The site on this putative 3-oxoacyl-[acyl-carrier protein] reductase poses a mixed chemical problem. Loops rich in proline and glycine offer small nonpolar surfaces and exposed backbone, while the neighbouring helices carry charges of both signs. An 82-residue minibinder meets them with a β-sheet and its loops.

Target: MKYAVVTGGTSGMGLGVAKMLLSKGYYVFTTYVGSDFTEKIENFEALKIDQTNRAEVYKFIDYVKSKTDHLDCLHCNAGISIRKSFTEYEDKDWDAMMEVAVNSHYIICREFFPIIPPGSRILFTGSQMGVDPHAMVLAYGVTKSAVHALCKNLVKEFEGTGTTINTVVPGFVETPWQKEKPEDIKQNIYKKTAIHRFATIDEIVDAFRFCIDNPFVNGSLIEVNGGYNYK

Starting binder: SREYLERLAEEGAERIRRDRSFRLVVIPDPDREDADLLVRVARLRRGGKLRIHVNVYEVRLDEYGRYLSVKLLFRREIEVPD

Co-folded model of the target and the binder:
């Protein structure tokens, strides 16, 4: 049995990747916050873990280690996006975004390191907002740039093992929040990409699958953004 | 042979004490012509305690060095005095 962790894997891209891993025969552990996750999925275990709280992150790590002696795939996906003008961010907003996306994933990678066997896969969810500036998301963009850097720096720590570490960097992805936007706003977003639409979740998941299936892709930021800023 | 695996783990642990950059070694599996043993060591500090983690894997590689199979044979944690 292969084992995987997907942080934030009960919705969106995280759930998409979790389902792809399930279809490959992985047992999947995931984290979530908010309302209880009640869906029954075979070989899928969702734990309510607040990744701004390090004690809960360590409990999650210890729980996974109590259930398996090997972790074959680790997807660091959880993140918080808070939209504010530069001068309106509160310290707690910044701290929460950094703690979830950067600090908790560093801790998770570090603590799982002894149980990650040769030939494993580590995946990060990046963002185009960590590559190109975007209004109202200064803190989020900085945290995603740090995620991109964490990925690249981890490569050497797994030298010689065949474990690969990669980041998929989505642009605008079809979500319920995007569907609720006024049509003129959505059309303006479409025009920023050469394909003139949002990516589907499956299109992003395909890039994560590529990272799993191709043992020579390593240390890469794989942009999946439809030709963002092509003009 | 567990005794052999334990000796490999002890040698790996001793080597990382002397050289913190040491991470792994791959040697032929004496019991299988088509497999190697991969001894991976790591130092990990948690809650002020330093431990050496040693894992010994049986690995099979294709002609390009891609993993055909990976199997954990032996694991040990060794607490290190500060």
């Amino acid at each position: 049995m292969k084992y995987a962790v997907v942080t934030g894997g009960t919705s969106g891209m995280g759930l998409g990747v979790a389902k792809m891993l399930l279809s490959k025969g992985y047992y999947v552990f995931t984290t979530y916050v908010g309302s209880d996750f009640t869906e029954k999925i075979e070989n899928f275990e969702a734990l309510k873990i607040d990744q701004t709280n390090r004690a809960e992150v360590y409990k999650f790590i210890d729980y996974v280690k109590s259930k398996t002696d090997h972790l074959d795939c680790l997807h660091c996906n959880a993140g918080i996006s808070i939209r504010k003008s530069f001068t309106e961010y509160e310290d707690k907003d910044w701290d929460a975004m950094m703690e979830v996306a950067v600090n908790s994933h560093y801790i998770i990678c570090r603590e799982f390191f002894p149980i990650i066997p040769p030939g494993s896969r580590i995946l990060f969810t990046g963002s185009q907002m960590g590559v190109d500036p975007h209004a109202m998301v200064l803190a989020y963009g900085v945290t995603k740039s740090a995620v991109h850097a964490l990925c690249k720096n981890l490569v050497k720590e797994f030298e010689g093992t065949g474990t690969t570490i990669n980041t998929v960097v989505p642009g605008f992805v079809e979500t319920p929040w995007q569907k609720e936007k006024p049509e003129d706003i959505k059309q303006n977003i479409y025009k920023k990409t050469a394909i003139h639409r949002f990516a589907t979740i499956d299109e992003i998941v395909d890039a994560f699958r590529f990272c799993i299936d191709n043992p020579f892709v390593n240390g890469s930021l794989i942009e999946v953004n439809g030709g963002y800023n092509y003009k | 042979s567990r005794e052999y695996l334990e000796r490999l783990a002890e040698e790996g642990a001793e080597r990382i004490r002397r050289d913190r950059s040491f991470r792994l070694v791959v040697i032929p599996d004496p019991d299988r012509e088509d497999a190697d043993l991969l001894v991976r060591v790591a130092r990990l500090r948690r809650g002020g305690k330093l431990r050496i983690h040693v894992n010994v894997y049986e690995v099979r590689l294709d002609e390009y060095g891609r993993y055909l199979s990976v199997k954990l044979l032996f694991r040990r944690e060794i607490e290190v005095p500060d």

The structures and all effects on binding are a prediction model's presumably reasonable guesses, not measurements. Each mutant is built on and compared with the template, the best design so far. Substitutions are in the binder, and the residues they touch are the target's.

## Mutant 1

R40→V and R46→V remove two arginines from strand 2. R40 hydrogen-bonds to the backbone of target F113, P114 and I116, while R46 forms salt bridges with D62 and E111. The mutant is a far poorer predicted binder, with no reliable placement on the target. Valine can make neither interaction, though either loss could be responsible.

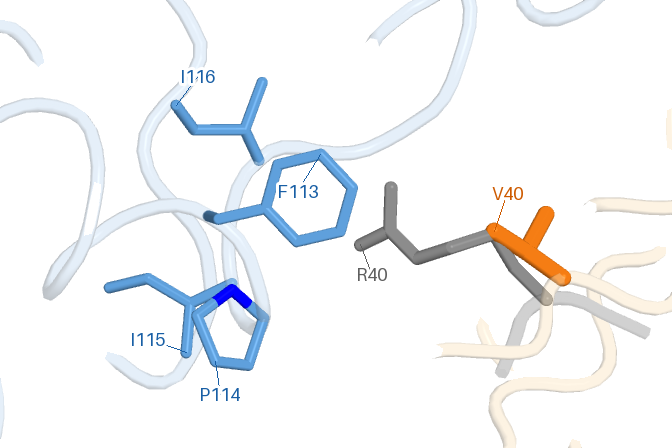
R40→V beside target F113 to I116, with the old side chain gray, the new one orange and target residues blue. Here and below, any dashes link polar atoms that lie close in one sampled model; the discussion ignores those that don't recur across predictions.

## Mutant 2

R40→W changes the same backbone-binding residue, N55→Q lengthens a side chain bonded to target P114, and R66→Y alters a loop contact with P215. The modelled interaction gets weaker. W40 touches T161 but keeps only the bond to F113, Q55 merely grazes the target, and Y66 still meets P215. Lost backbone hydrogen bonds are the likely cost.

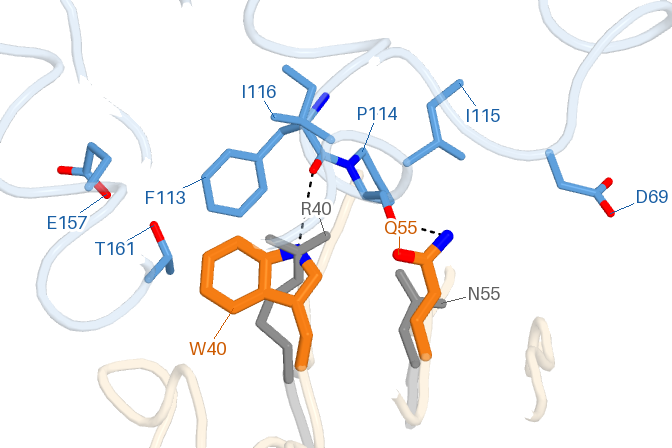
R40→W and N55→Q with target D69, F113 to I116 and T161.

## Mutant 3

L38→F and A42→V enlarge strand 2 residues lying against target P118 and F113, respectively. F74→Y changes a strand 4 residue with no lasting contact. The set is predicted to be helpful and becomes the template. F38 now also reaches T161, and V42 reaches P114, while Y74 stays clear. Fuller coverage of the loops probably outweighs the loss of binder R23's salt bridge to E157.

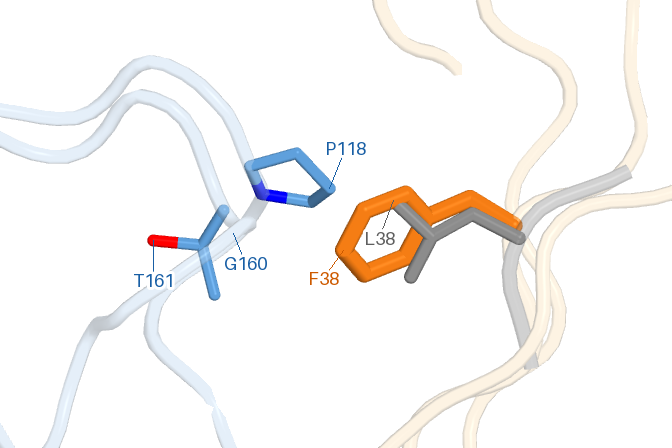
L38→F with target P118, G160 and T161.

## Mutant 4

L44→V shortens a strand 2 residue touching target R110, E111 and P114. R46→K replaces the arginine that rests on Y58 and pairs with D62 and E111. The result is a poorer predicted binder. V44 only brushes P114, and K46 retains just E111. Both side chains seem to lack the reach needed here, even with charge preserved.

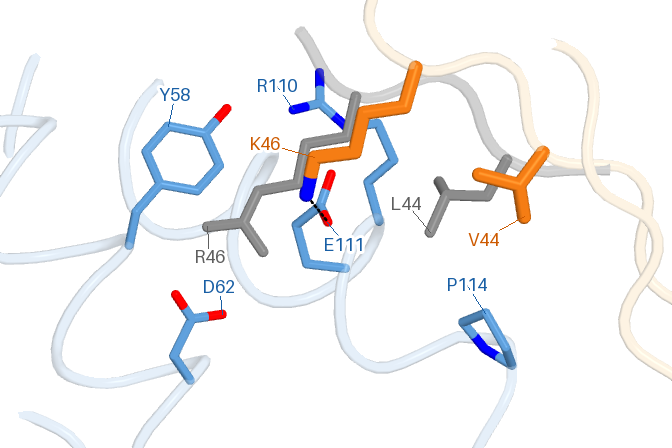
R46→K and L44→V with target Y58, D62, R110, E111 and P114.

## Mutant 5

R23→S shortens a loop residue bonded to the backbone of target E157 and E159, F38→V removes the ring on P118 and T161, and R46→E reverses the charge facing D62 and E111. The modelled interaction gets much weaker. S23 loses contact and V38 keeps only P118. E46 pairs with K65 but sits near E111, where repulsion may add to the other losses.

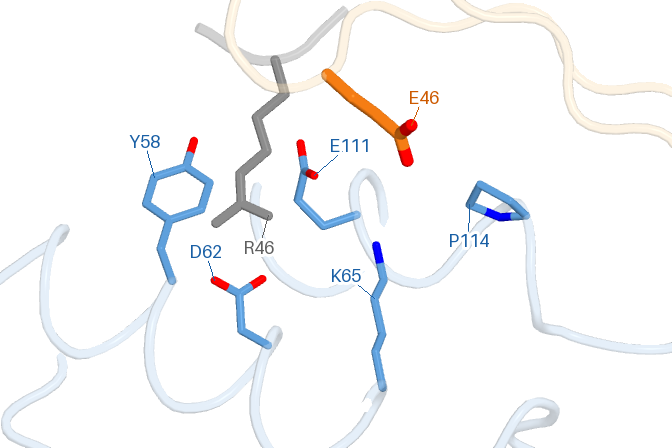
R46→E with target Y58, D62, K65 and E111.

## Mutant 6

L24→I changes the strand 1 residue against target G160, and R46→E again puts an acid opposite D62 and E111. This pair is predicted to be very harmful. I24 adds T161, whereas E46 holds no lasting contact. The charge reversal is the likelier cause.

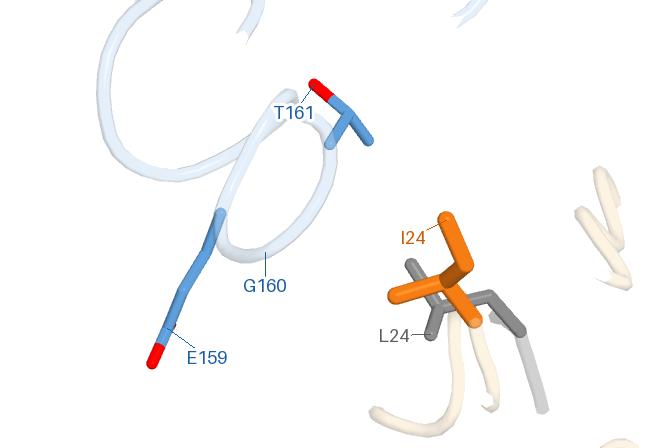
L24→I with target E159, G160 and T161.

## Mutant 7

R20→P alters a loop position without a regular target partner, and R40→K changes the donor to the F113 and I116 backbone. The mutant is a better predicted binder and is the new template. K40 preserves those bonds, and P20 stays off the target. Proline might stiffen the loop carrying binder R23, which trades its E159 bond for K156, but the contacts do not settle the cause.

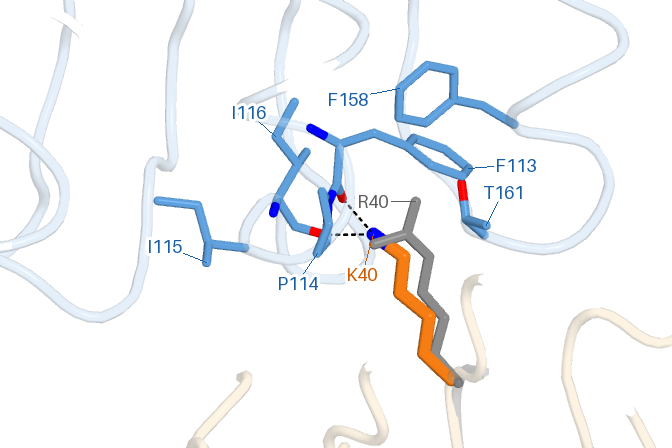
R40→K with target F113 to I116, F158 and T161.

## Mutant 8

P20→R restores the noncontacting arginine, L24→S shrinks the residue on target G160, and F38→L removes the ring spanning P118 and T161. The modelled interaction weakens. R20 remains clear, S24 loses G160, and L38 loses T161. Thinner nonpolar coverage is a plausible reason, although losing the proline may also matter.

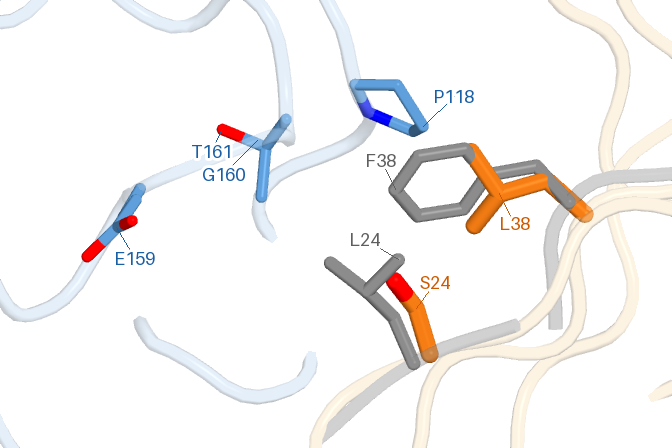
F38→L and L24→S with target P118, E159, G160 and T161.

## Mutant 9

F38→S puts a small polar group in place of the ring on target P118 and T161, and H53→Q replaces a strand 3 residue lying against P114. Together they give a much poorer predicted binder. Q53 gains a hydrogen bond to P114's backbone, but S38 scarcely reaches P118. Binder R46 also loses Y58 and D62, suggesting a disturbance across the sheet.

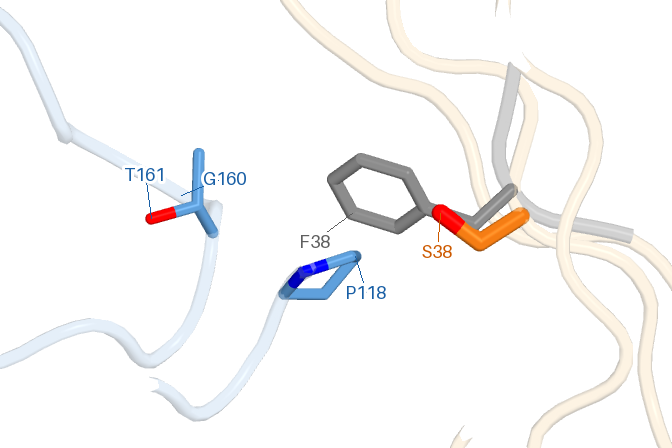
F38→S with target P118, G160 and T161.

## Mutant 10

R23→E reverses a charge that pairs with target E157 and binds the K156 and E157 backbone. L44→V trims the contact with R110 and P114. The combination is predicted to be severely harmful, and no dependable complex emerges. Glutamate cannot donate hydrogen bonds to backbone carbonyls and would probably repel E157, while valine may again fall short.

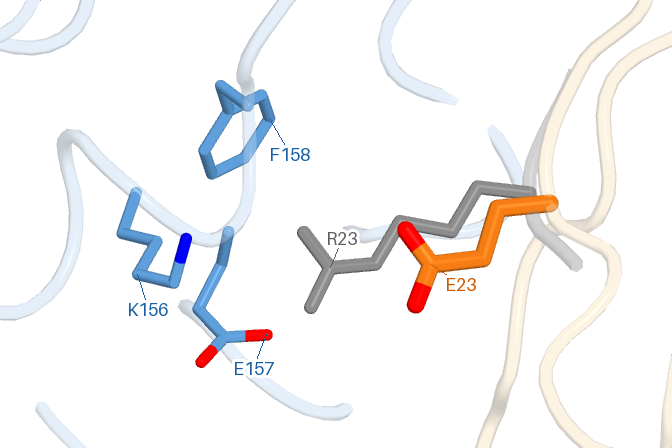
R23→E, overlaid on the earlier design's pose, with target K156, E157 and F158.

## Mutant 11

F38→N replaces the ring on target P118 and T161, L44→F enlarges the residue on R110 and P114, and N55→A removes a donor to P114's backbone. The modelled interaction becomes far weaker. N38 keeps only P118, while F44 and A55 lose contact. Binder R46 also loses Y58 and D62, perhaps because the bulky F44 nearby fits badly.

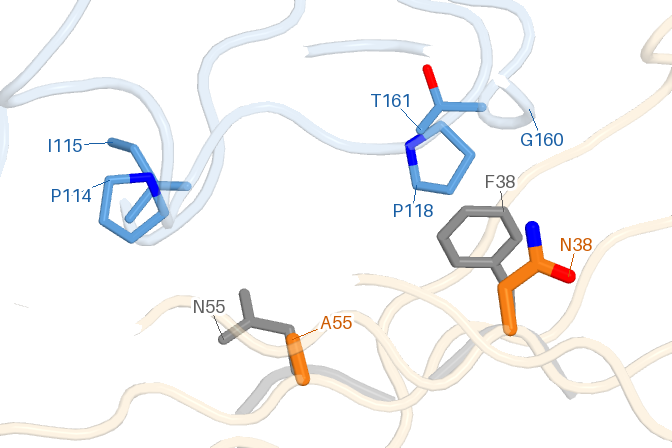
F38→N and N55→A with target P114, I115, P118, G160 and T161.

## Mutant 12

L24→F enlarges the residue on target G160, and R75→G removes a strand 4 side chain touching D69. The modelled interaction gets stronger, and both substitutions enter the template. F24 covers G160 and T161, while G75 makes no contact. A flat ring plausibly suits the exposed backbone at a glycine, though its effect is not isolated.

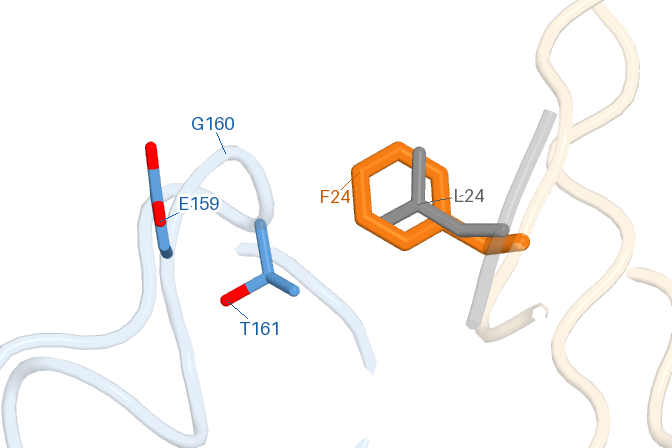
L24→F with target E159, G160 and T161.

## Mutant 13

F24→K exchanges the ring on target G160 and T161 for a charged chain, and K40→M removes the amine bonded to the F113 and I116 backbone. These substitutions are predicted to be harmful. K24 bonds to E159's backbone and keeps G160 but loses T161. M40 touches P114, yet cannot donate hydrogen bonds. The new contacts apparently do not repay the old.

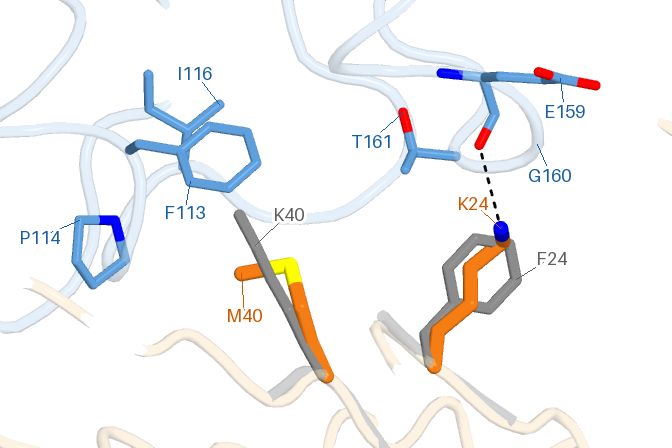
F24→K and K40→M with target F113, P114, I116 and E159 to T161.

## Mutant 14

F38→H makes the ring on target P118 and T161 more polar, K40→R restores the original backbone donor, and V70→M lengthens a strand 4 residue against P118. This is a far poorer predicted binder, with no trustworthy position on the target. Earlier templates accommodate R40, so suspicion falls on the changes around P118, but no contacts are available to confirm it.

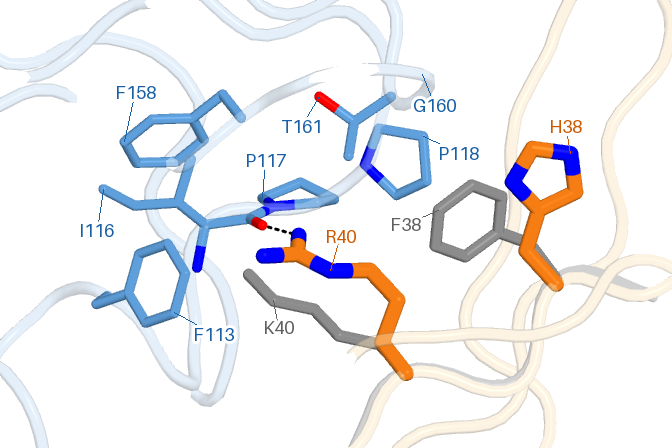
K40→R and F38→H with target F113, I116 to P118, F158, G160 and T161.

## Mutant 15

R23→L removes the donor to target E157's backbone, and Y57→L replaces a strand 3 ring covering P117 and P118. The pair is predicted to be strongly harmful. L23 only skims E157, L57 keeps just P117, and binder Y67 loses T161. Aromatic rings stack well on proline, so the lost ring and lost hydrogen bonds may both count.

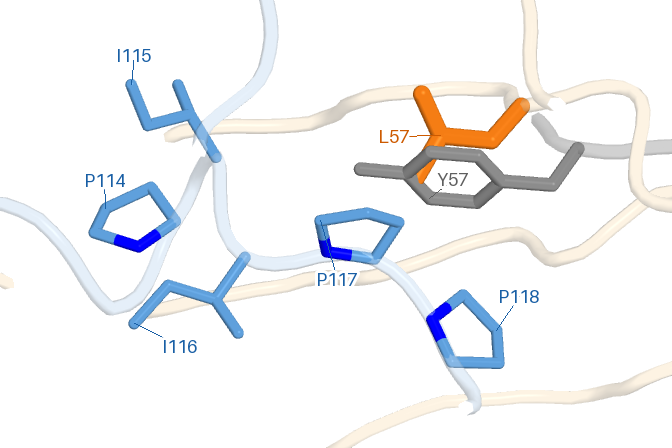
Y57→L with target P114 to P118.

## What the target wants

The best design is mutant 12, a far better predicted binder than the start, with a confidently modelled interface. It carries R20→P, L24→F, L38→F, R40→K, A42→V, F74→Y and R75→G.

Final binder: SREYLERLAEEGAERIRRDPSFRFVVIPDPDREDADLFVKVVRLRRGGKLRIHVNVYEVRLDEYGRYLSVKLLYGREIEVPD

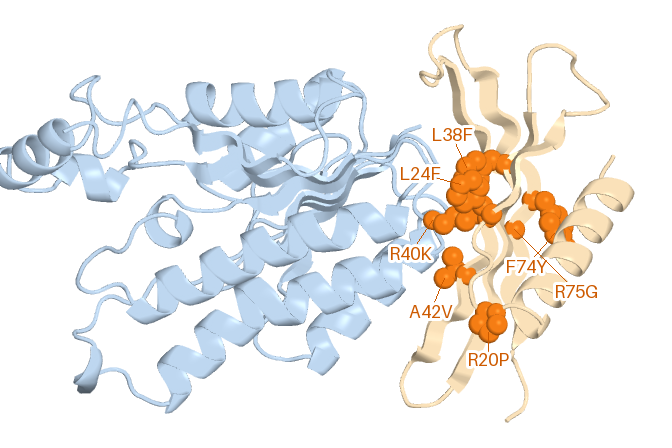
The final complex, with the target pale blue, the binder pale orange and side chains that differ from the start as orange spheres.

Because substitutions always come in groups, single-position preferences are inferences. The predictions favor aromatic cover over the target's proline and glycine loops: binder F24 on G160 and T161, F38 on P118 and T161, and Y57 on P117 and P118, supported by Y67 and V70. Over target F113, P114 and R110, they favor the medium-sized nonpolar pair V42 and L44.

They also favor well-placed donors: binder K40 (or arginine) for the F113 and I116 backbone, N55 for P114's backbone, R23 for E157, and R46 for D62 and E111. Binder R75's contact with D69 appears dispensable. The predictions argue against acids at binder positions 23 and 46, nonpolar residues at 23 and 40, small or polar residues at 24 and 38, and either valine or phenylalanine at 44.